Client: This site on the DUF4864 domain-containing protein from Roseobacteraceae mixes greasy and aromatic side chains with glutamines, a histidine and exposed backbone. How does a minibinder cover the oily parts without stranding polar groups away from water?

The target sequence is: MFKALITATVLGLAPLTALGNEMTDVISDQLQAFQRRDVGAAWEYASPMIQGQFVDPRSFAHIVEQGYGPIWNNATVRFGMNMVQDGRVIQTVIVTDQTGQTQGYEYDMIETDAGWKVNGVRPIDVADVAV

The starting binder, 66 residues long, is: SDVREDVVRIFEGMLDRMGLSPEDAARLRREFRRRLAVRKTKQAMYQLLFEMPREMYDTKQRRLRQ

Co-folded model of the target and the binder:
Amino acid sequence: MFKALITATVLGLAPLTALGNEMTDVISDQLQAFQRRDVGAAWEYASPMIQGQFVDPRSFAHIVEQGYGPIWNNATVRFGMNMVQDGRVIQTVIVTDQTGQTQGYEYDMIETDAGWKVNGVRPIDVADVAV
Amino acid sequence: SDVREDVVRIFEGMLDRMGLSPEDAARLRREFRRRLAVRKTKQAMYQLLFEMPREMYDTKQRRLRQ
């Protein structure tokens, strides 16, 4: 147990390696929100573009449940390589669902003033996830 | 049947909220329907709703820059 009494008024003190962890933490945190059926929390990780198109958390969750069953029922995630493409990041992952079956995805990630956000998800073959 | 109608209804709502010109909306609607027509599973049909947002957003941003 350690207690950090850090009252640092600080922007810009985060190390560069923490930025990469912040992005994959967002993906993990959204997946965990789906595990506990907290669609409001999952919604908050969706980008402004996604939120503008789906209107509200329940509409968003409906489409995730119907189109992305392995994400909706996820148990674990493994992160593959990522690529920067025209100012956005494509993060590859392998999701294992609660039955033990796997599905590969590309997560289209953008950084906003409110942190990293999920801007799209595309299924890919698990074999295409370079680990 | 009911899946395709649901997906179309959701897409039309998205398109309406974008406030695009009639020409851009018609083009995106044709492209969406073309992509939807070849999809055979419920999952693939709902996935289209997450694939189109980039193209819709880029269309809007291009117009705003002009």
């Amino acid at each position: 147990m350690f207690k950090a009494l850090i009252t640092a008024t600080v922007l810009g003190l985060a190390p560069l390696t923490a930025l990469g962890n912040e992005m994959t933490d967002v993906i993990s945190d959204q997946l965990q929100a789906f595990q506990r059926r907290d669609v409001g929390a999952a919604w908050e990780y969706a980008s402004p573009m996604i939120q503008g198109q789906f209107v509200d958390p329940r509409s968003f969750a409906h489409i995730v449940e119907q189109g992305y069953g392995p994400i909706w029922n996820n148990a674990t995630v493994r992160f593959g390589m990522n690529m920067v493409q025209d100012g956005r990041v494509i993060q590859t992952v392998i999701v294992t669902d609660q039955t033990g079956q796997t599905q590969g995805y590309e997560y289209d990630m953008i950084e906003t003033d409110a942190g990293w956000k999920v801007n799209g998800v595309r299924p890919i073959d698990v074999a295409d996830v370079a680990v | 049947s009911d899946v395709r109608e649901d997906v179309v209804r959701i897409f039309e709502g998205m398109l309406d909220r974008m406030g695009l010109s009639p020409e851009d909306a018609a083009r995106l609607r044709r492209e969406f329907r073309r992509r939807l027509a070849v999809r055979k599973t419920k999952q693939a049909m709902y996935q289209l709703l997450f694939e189109m947002p980039r193209e819709m957003y880029d269309t809007k941003q291009r117009r705003l820059r002009q």

Consultant: It begins with two helices against the site. On binder helix 3, Phe50 sits among the target's Ile50, Phe54, Phe60, Ile63, Val64 and Tyr68, while helix 1 lies against the target's Gln53 to Val55, His62 and Ile63. The structures and every shift in binding here are computed, not measured.

Client: What does the swap Q47E, in helix 3, do?

Consultant: Computed binding goes down sharply. The binder's Gln47 hydrogen-bonds to the backbone of target Gly67 and rests against Gly67, Tyr68 and Pro123. With glutamate, the binder cannot be placed reliably. A likely reason is that a carboxylate cannot donate a hydrogen bond as the amide can, and its charge is costly to bury.

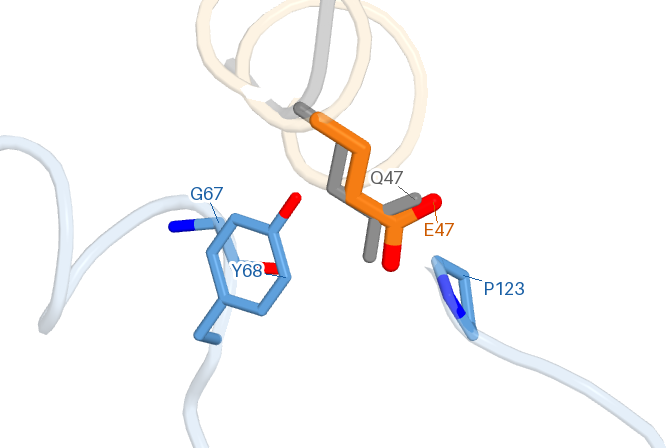
Q47E beside target Gly67, Tyr68 and Pro123, with the old side chain gray, the new one orange and the target's residues blue. Dashes in these pictures mark polar contacts in a single prediction; a bond that most other predictions lack is treated as absent in the text.

Client: And K42N, Q43M, Y46L and F50D together, all in helix 3?

Consultant: That design ranks far lower than the start. Originally, binder Lys42 hydrogen-bonds to target Gln66, binder Gln43 grazes it, and binder Tyr46 covers both it and Ile63. Afterwards, no dependable complex emerges. I suspect the aspartate, which brings charge into Phe50's hydrophobic pocket, but the four swaps cannot be separated.

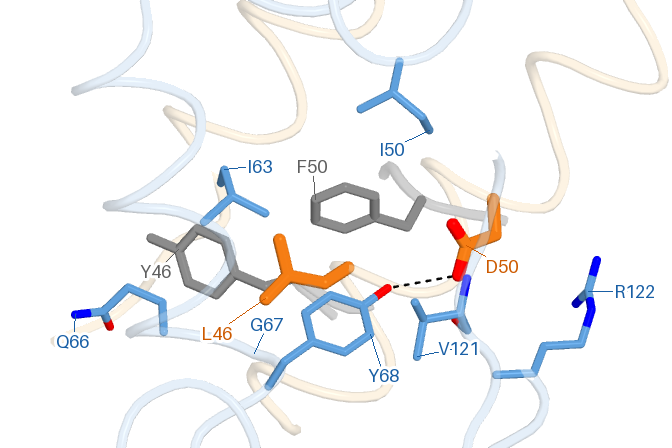
F50D and Y46L with target residues including Ile50, Ile63, Gln66 and Tyr68.

Client: How does R54Y fare, further along that helix?

Consultant: Predicted affinity is lower. The binder's Arg54 forms a salt bridge with target Asp108, though it also lies near the like-charged Arg88. Tyrosine finds no lasting partner, so the cost probably comes from giving up an interaction without replacing it.

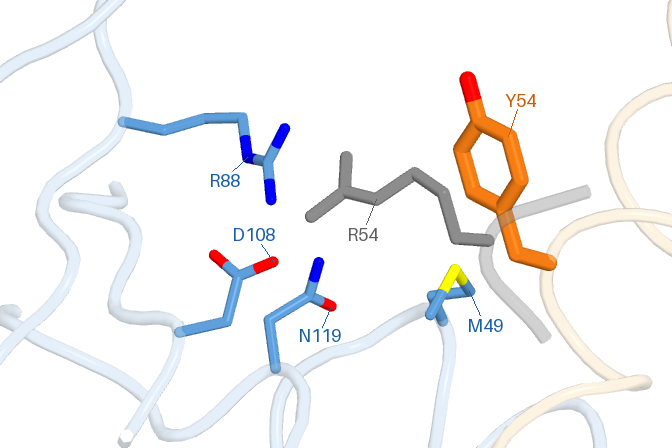
R54Y with target Met49, Arg88, Asp108 and Asn119.

Client: What about D6E, in helix 1?

Consultant: Computed binding goes up a great deal, making this the best design so far. Binder Asp6 hydrogen-bonds to target His62, whereas the longer Glu6 only brushes His62 and Ile63. Meanwhile, binder Ile10 gains packing against target Gln53 and Phe54, binder Met14 trades target Phe54 for Gly52, and helix 3 loses some contacts. Helix 1 may settle more comfortably, but the contacts do not fully explain so large a gain.

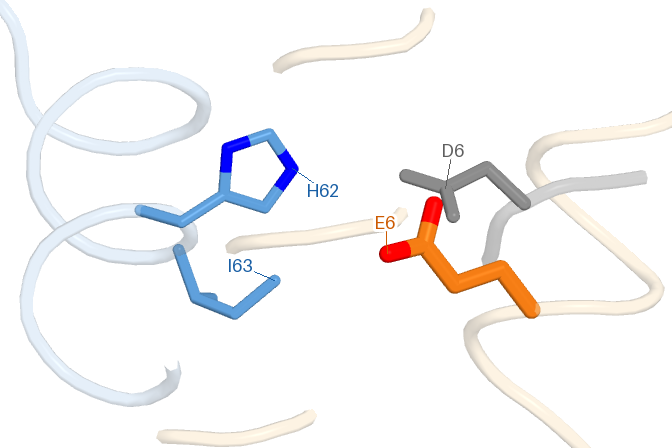
D6E next to target His62 and Ile63.

Client: With Glu6 carried forward, what comes of Q47R, L49A, F50Y and R54T?

Consultant: The combination ranks lower. In helix 3, Arg47 keeps most of the glutamine's contacts, Ala49 loses a backbone hydrogen bond to target Gln53, and Thr54 exchanges the salt bridge for contact with target Met49. Binder Tyr50 hydrogen-bonds to the target backbone at Gly120 and Val121 but leaves Phe60, Ile63 and Val64. Its hydroxyl may draw the ring away from those hydrophobic residues, although this round does not isolate that effect.

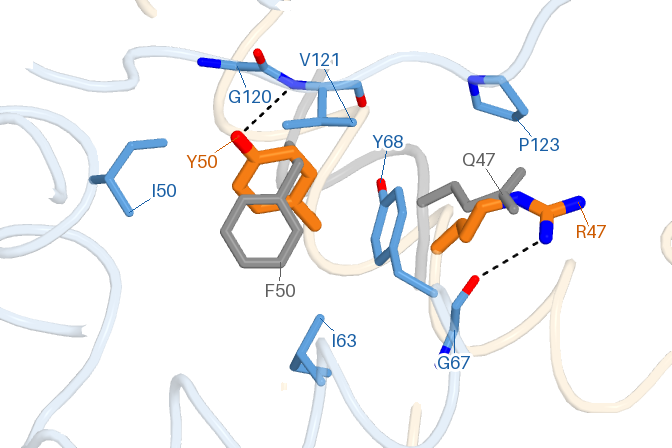
F50Y and Q47R among target Ile50, Ile63, Gly67, Tyr68, Gly120, Val121 and Pro123.

Client: And D58W alone, in helix 3?

Consultant: Predicted affinity is much lower. The binder's Asp58 makes a salt bridge with target Arg88. Tryptophan still lies against that arginine but cannot balance its charge. Binder Ile10 also loses target Ile63, and binder Phe50 loses a backbone hydrogen bond to target Val121, so the added bulk may disturb the wider fit.

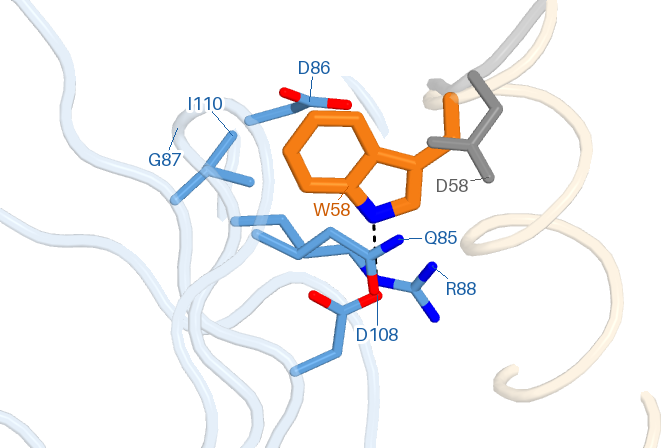
D58W with target residues including Arg88, Asp108 and Ile110.

Client: Back in helix 1, what does I10E do?

Consultant: Computed binding goes down. Binder Ile10 nestles against target Gln53, Phe54 and Ile63, and glutamate holds on to none of them. That largely nonpolar patch presumably suits a branched hydrocarbon better than a charge that prefers water.

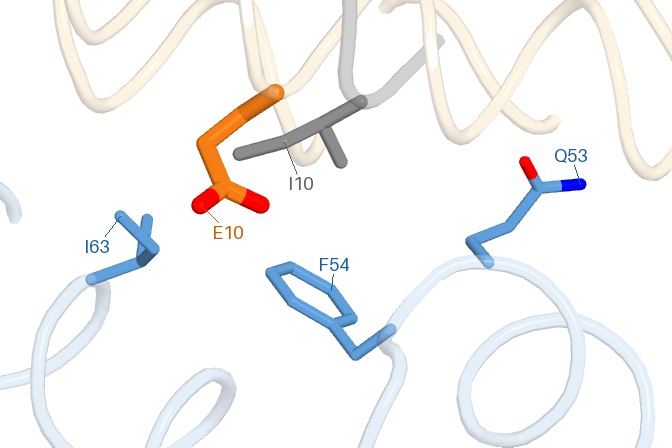
I10E with target Gln53, Phe54 and Ile63.

Client: How about Q47R, F50Y, R54L and D58E?

Consultant: This set ranks far below the best design so far. Binder Arg47 again keeps the bond to target Gly67. Binder Tyr50 again leaves part of the pocket, now without hydrogen bonds in return. Binder Leu54 meets target Met49 and Gly120, while binder Glu58 retains the bridge to target Arg88 but approaches the negative Asp108. Poorer packing and charge repulsion could both contribute.

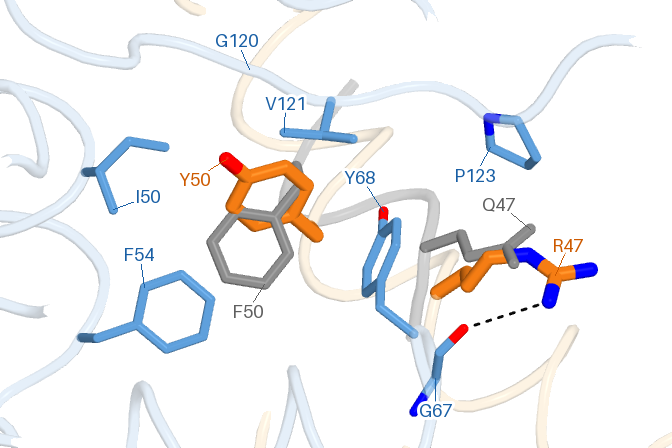
F50Y and Q47R with target residues including Ile50, Phe54, Gly67 and Tyr68.

Client: What happens with M18N, in helix 1?

Consultant: Predicted affinity is higher, so Asn18 joins Glu6 in the best design so far. Both the old and new side chains merely skim target Met49, and binder Met14 loses its contact with target Gly52. These contacts do not explain the gain.

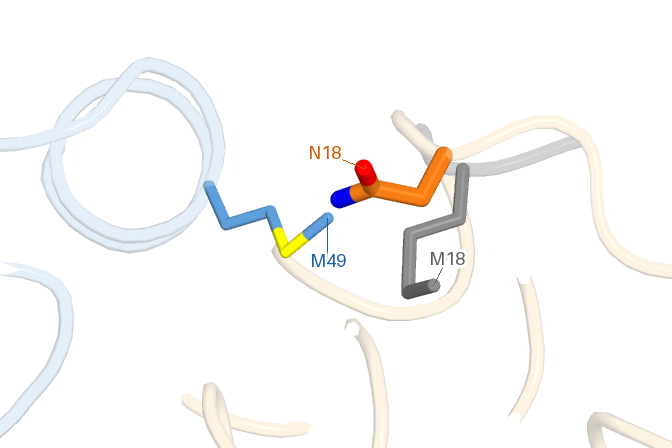
M18N near target Met49.

Client: And Q47Y, L49N, P53Y and Y57H, along helix 3?

Consultant: Computed binding goes down steeply. Beforehand, binder Gln47 and Leu49 hydrogen-bond to the target, binder Pro53 fits against target Ile50 and Asn119, and binder Tyr57 against target Met49, Arg88 and Ile110. The variant has no trustworthy bound arrangement. Two new tyrosines might crowd this face, but no single swap can be blamed.

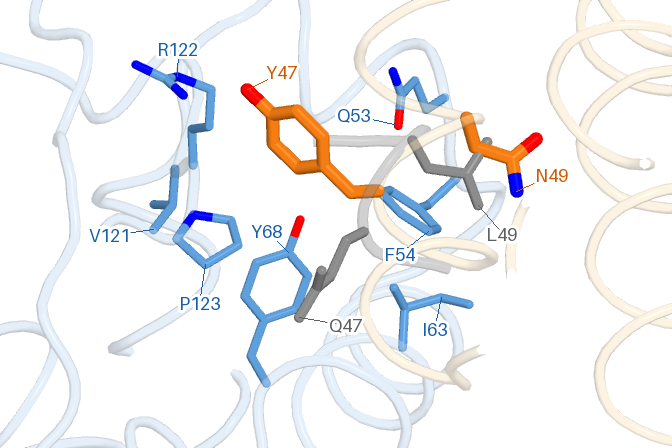
Q47Y and L49N with target residues including Gln53, Ile63, Tyr68 and Pro123.

Client: Where do Y46W, F50L, E51T and Y57T leave the design?

Consultant: It ranks much lower. The binder shifts, and its Trp46 adds contact with target His62, but its Leu50 reaches only Phe54, Ile63 and Tyr68 of the target pocket. Binder Thr51 loses the glutamate's contact with target Arg122, and binder Thr57 keeps only target Met49. The smaller side chains plausibly give up more than the tryptophan adds.

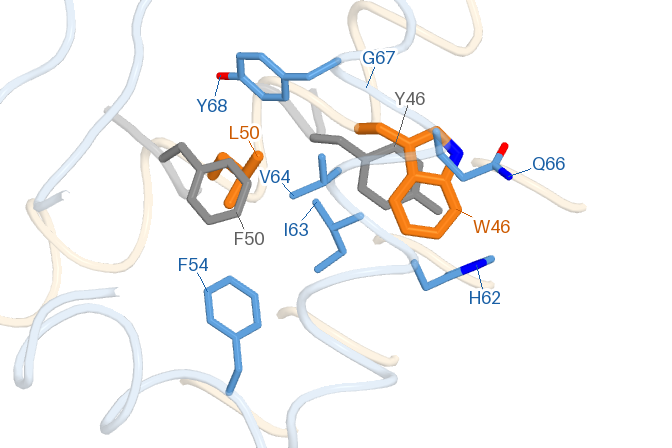
F50L and Y46W with target residues including Phe54, His62, Ile63 and Tyr68.

Client: What about M14Q in helix 1, with Q43M, F50L and P53I in helix 3?

Consultant: Predicted affinity is far lower. Before the swaps, binder Met14 leans on target Gln53 and binder Gln43 on target Gly67, while the binder's Phe50 and Pro53 both touch target Ile50. Afterwards, the placement is too uncertain to read contacts from. Losing the phenylalanine ring is a recurring suspect, again mixed with other changes.

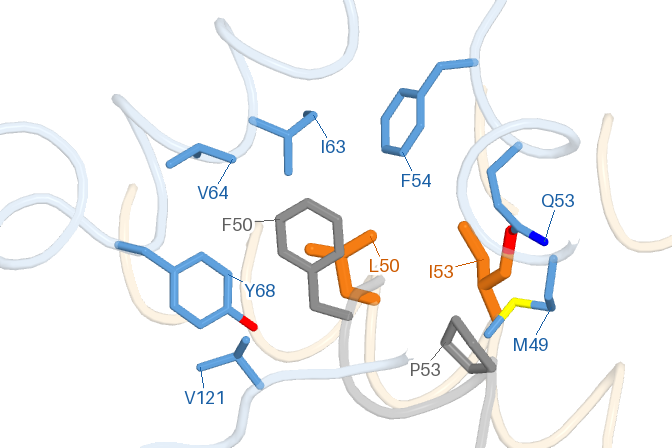
F50L and P53I with target residues including Met49, Gln53, Phe54 and Ile63.

Client: And G13Q in helix 1, with P53A, R54L and M56I in helix 3?

Consultant: Computed binding goes up, and all four swaps are carried forward. The binder repositions, with its Ala53 against target Gln53 and Phe54 instead of the proline's partners, Ile50 and Asn119. Binder Leu54 rests on target Met49, whereas the arginine sat by target Arg88 and Asp108. Binder Gln13 has no stable contact, and binder Ile56 gives up target Met49 and just grazes Gln53.

Alanine suits a helix better than proline, and leucine removes a repulsion between arginines. Either could help, but neither is isolated, and R54L also appears in an earlier set that ranks far lower.

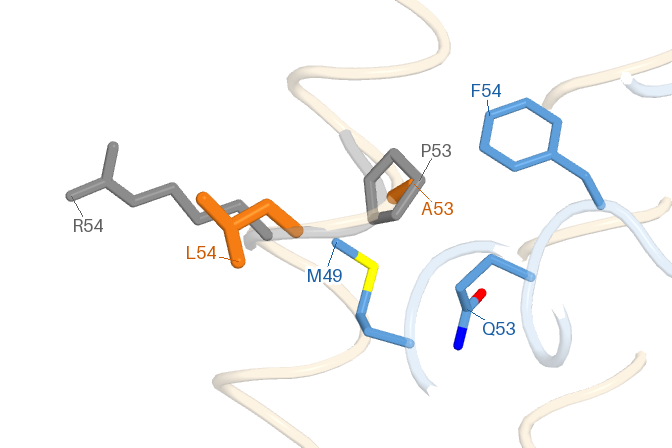
R54L and P53A with target Met49, Gln53 and Phe54, the old binder overlaid on the new pose.

Client: What does L54H do from there?

Consultant: Predicted affinity is essentially unchanged, and leucine stays. Binder His54 keeps the contact with target Met49 and adds packing against Asn119 and a hydrogen bond to its backbone. The new bond may only repay the cost of taking a polar ring out of water.

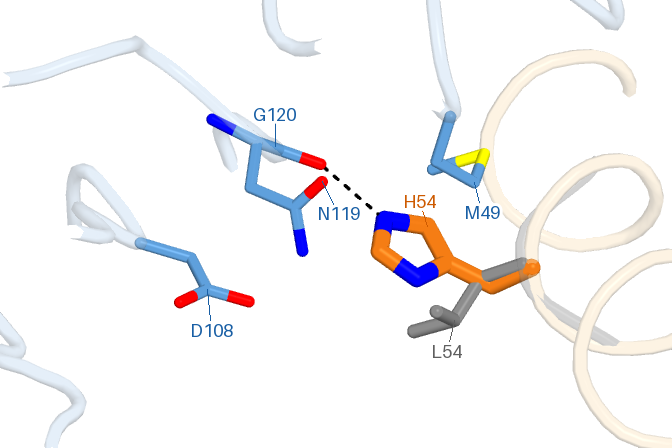
L54H with target Met49, Asp108, Asn119 and Gly120.

Client: How do K42H, Y46H, F50W and Y57M fare?

Consultant: They rank far lower than the best design so far. The replaced residues engage the target's Gln66, Ile63, hydrophobic pocket and Met49, and without them no convincing complex is predicted. Tryptophan may be too large for the pocket, though the other swaps could matter as much.

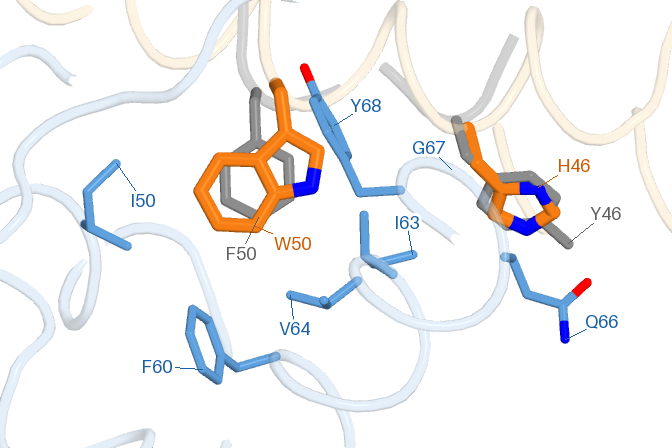
F50W and Y46H with target residues including Ile50, Phe60, Ile63 and Gln66.

Client: And Y57F by itself?

Consultant: Computed binding holds about level, so tyrosine remains. Either ring lies against target Met49, suggesting that the hydroxyl contributes little.

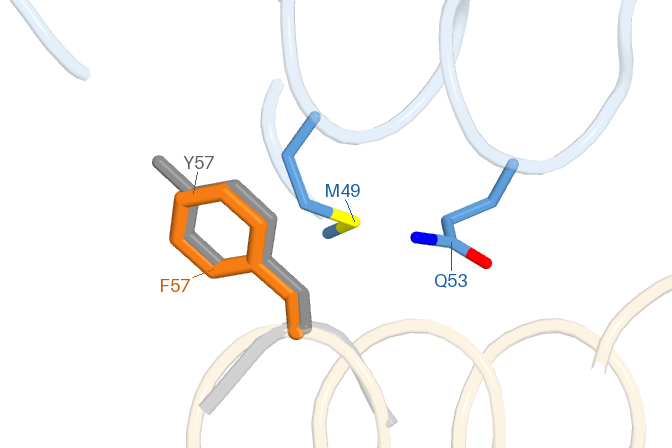
Y57F beside target Met49 and Gln53.

Client: Which design is best overall?

Consultant: The one carrying D6E, G13Q, M18N, P53A, R54L and M56I. It ranks far higher than the start, and its interface is predicted with confidence.

Its sequence is: SDVREEVVRIFEQMLDRNGLSPEDAARLRREFRRRLAVRKTKQAMYQLLFEMALEIYDTKQRRLRQ

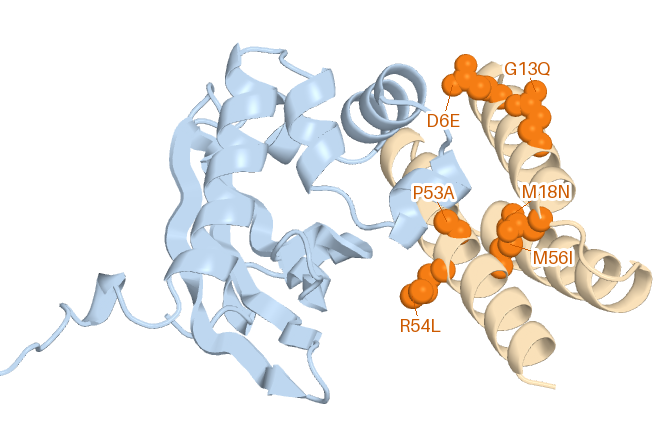
The whole final complex, with the target pale blue, the binder pale orange and side chains that differ from the start as orange spheres.

Client: So what does this target want from a binder?

Consultant: The predictions favor phenylalanine at binder position 50, seated among target Ile50, Phe54, Phe60, Ile63 and Tyr68. Every design replacing it ranks lower, though always with other swaps present. Beside it, they favor keeping Tyr46 over target Ile63, and the hydrogen-bond donors Lys42 and Gln47 facing target Gln66 and the Gly67 backbone. Further along helix 3, the preferred combination has a small alanine at 53, with leucine or histidine at 54 and an aromatic ring at 57 against target Met49.

On helix 1, they favor glutamate at 6 and asparagine at 18, which in the final model hydrogen-bond to target His62 and Gln53, respectively. The binder's hydrophobic Ile10 and Met14 cover target Ile63 and Phe54, and its Arg17 bonds to the target's Gln53 backbone.

They argue against glutamate at binder positions 10 or 47, tyrosine at 54, tryptophan in place of Asp58, and rebuilding several of the contacts around Phe50 at once.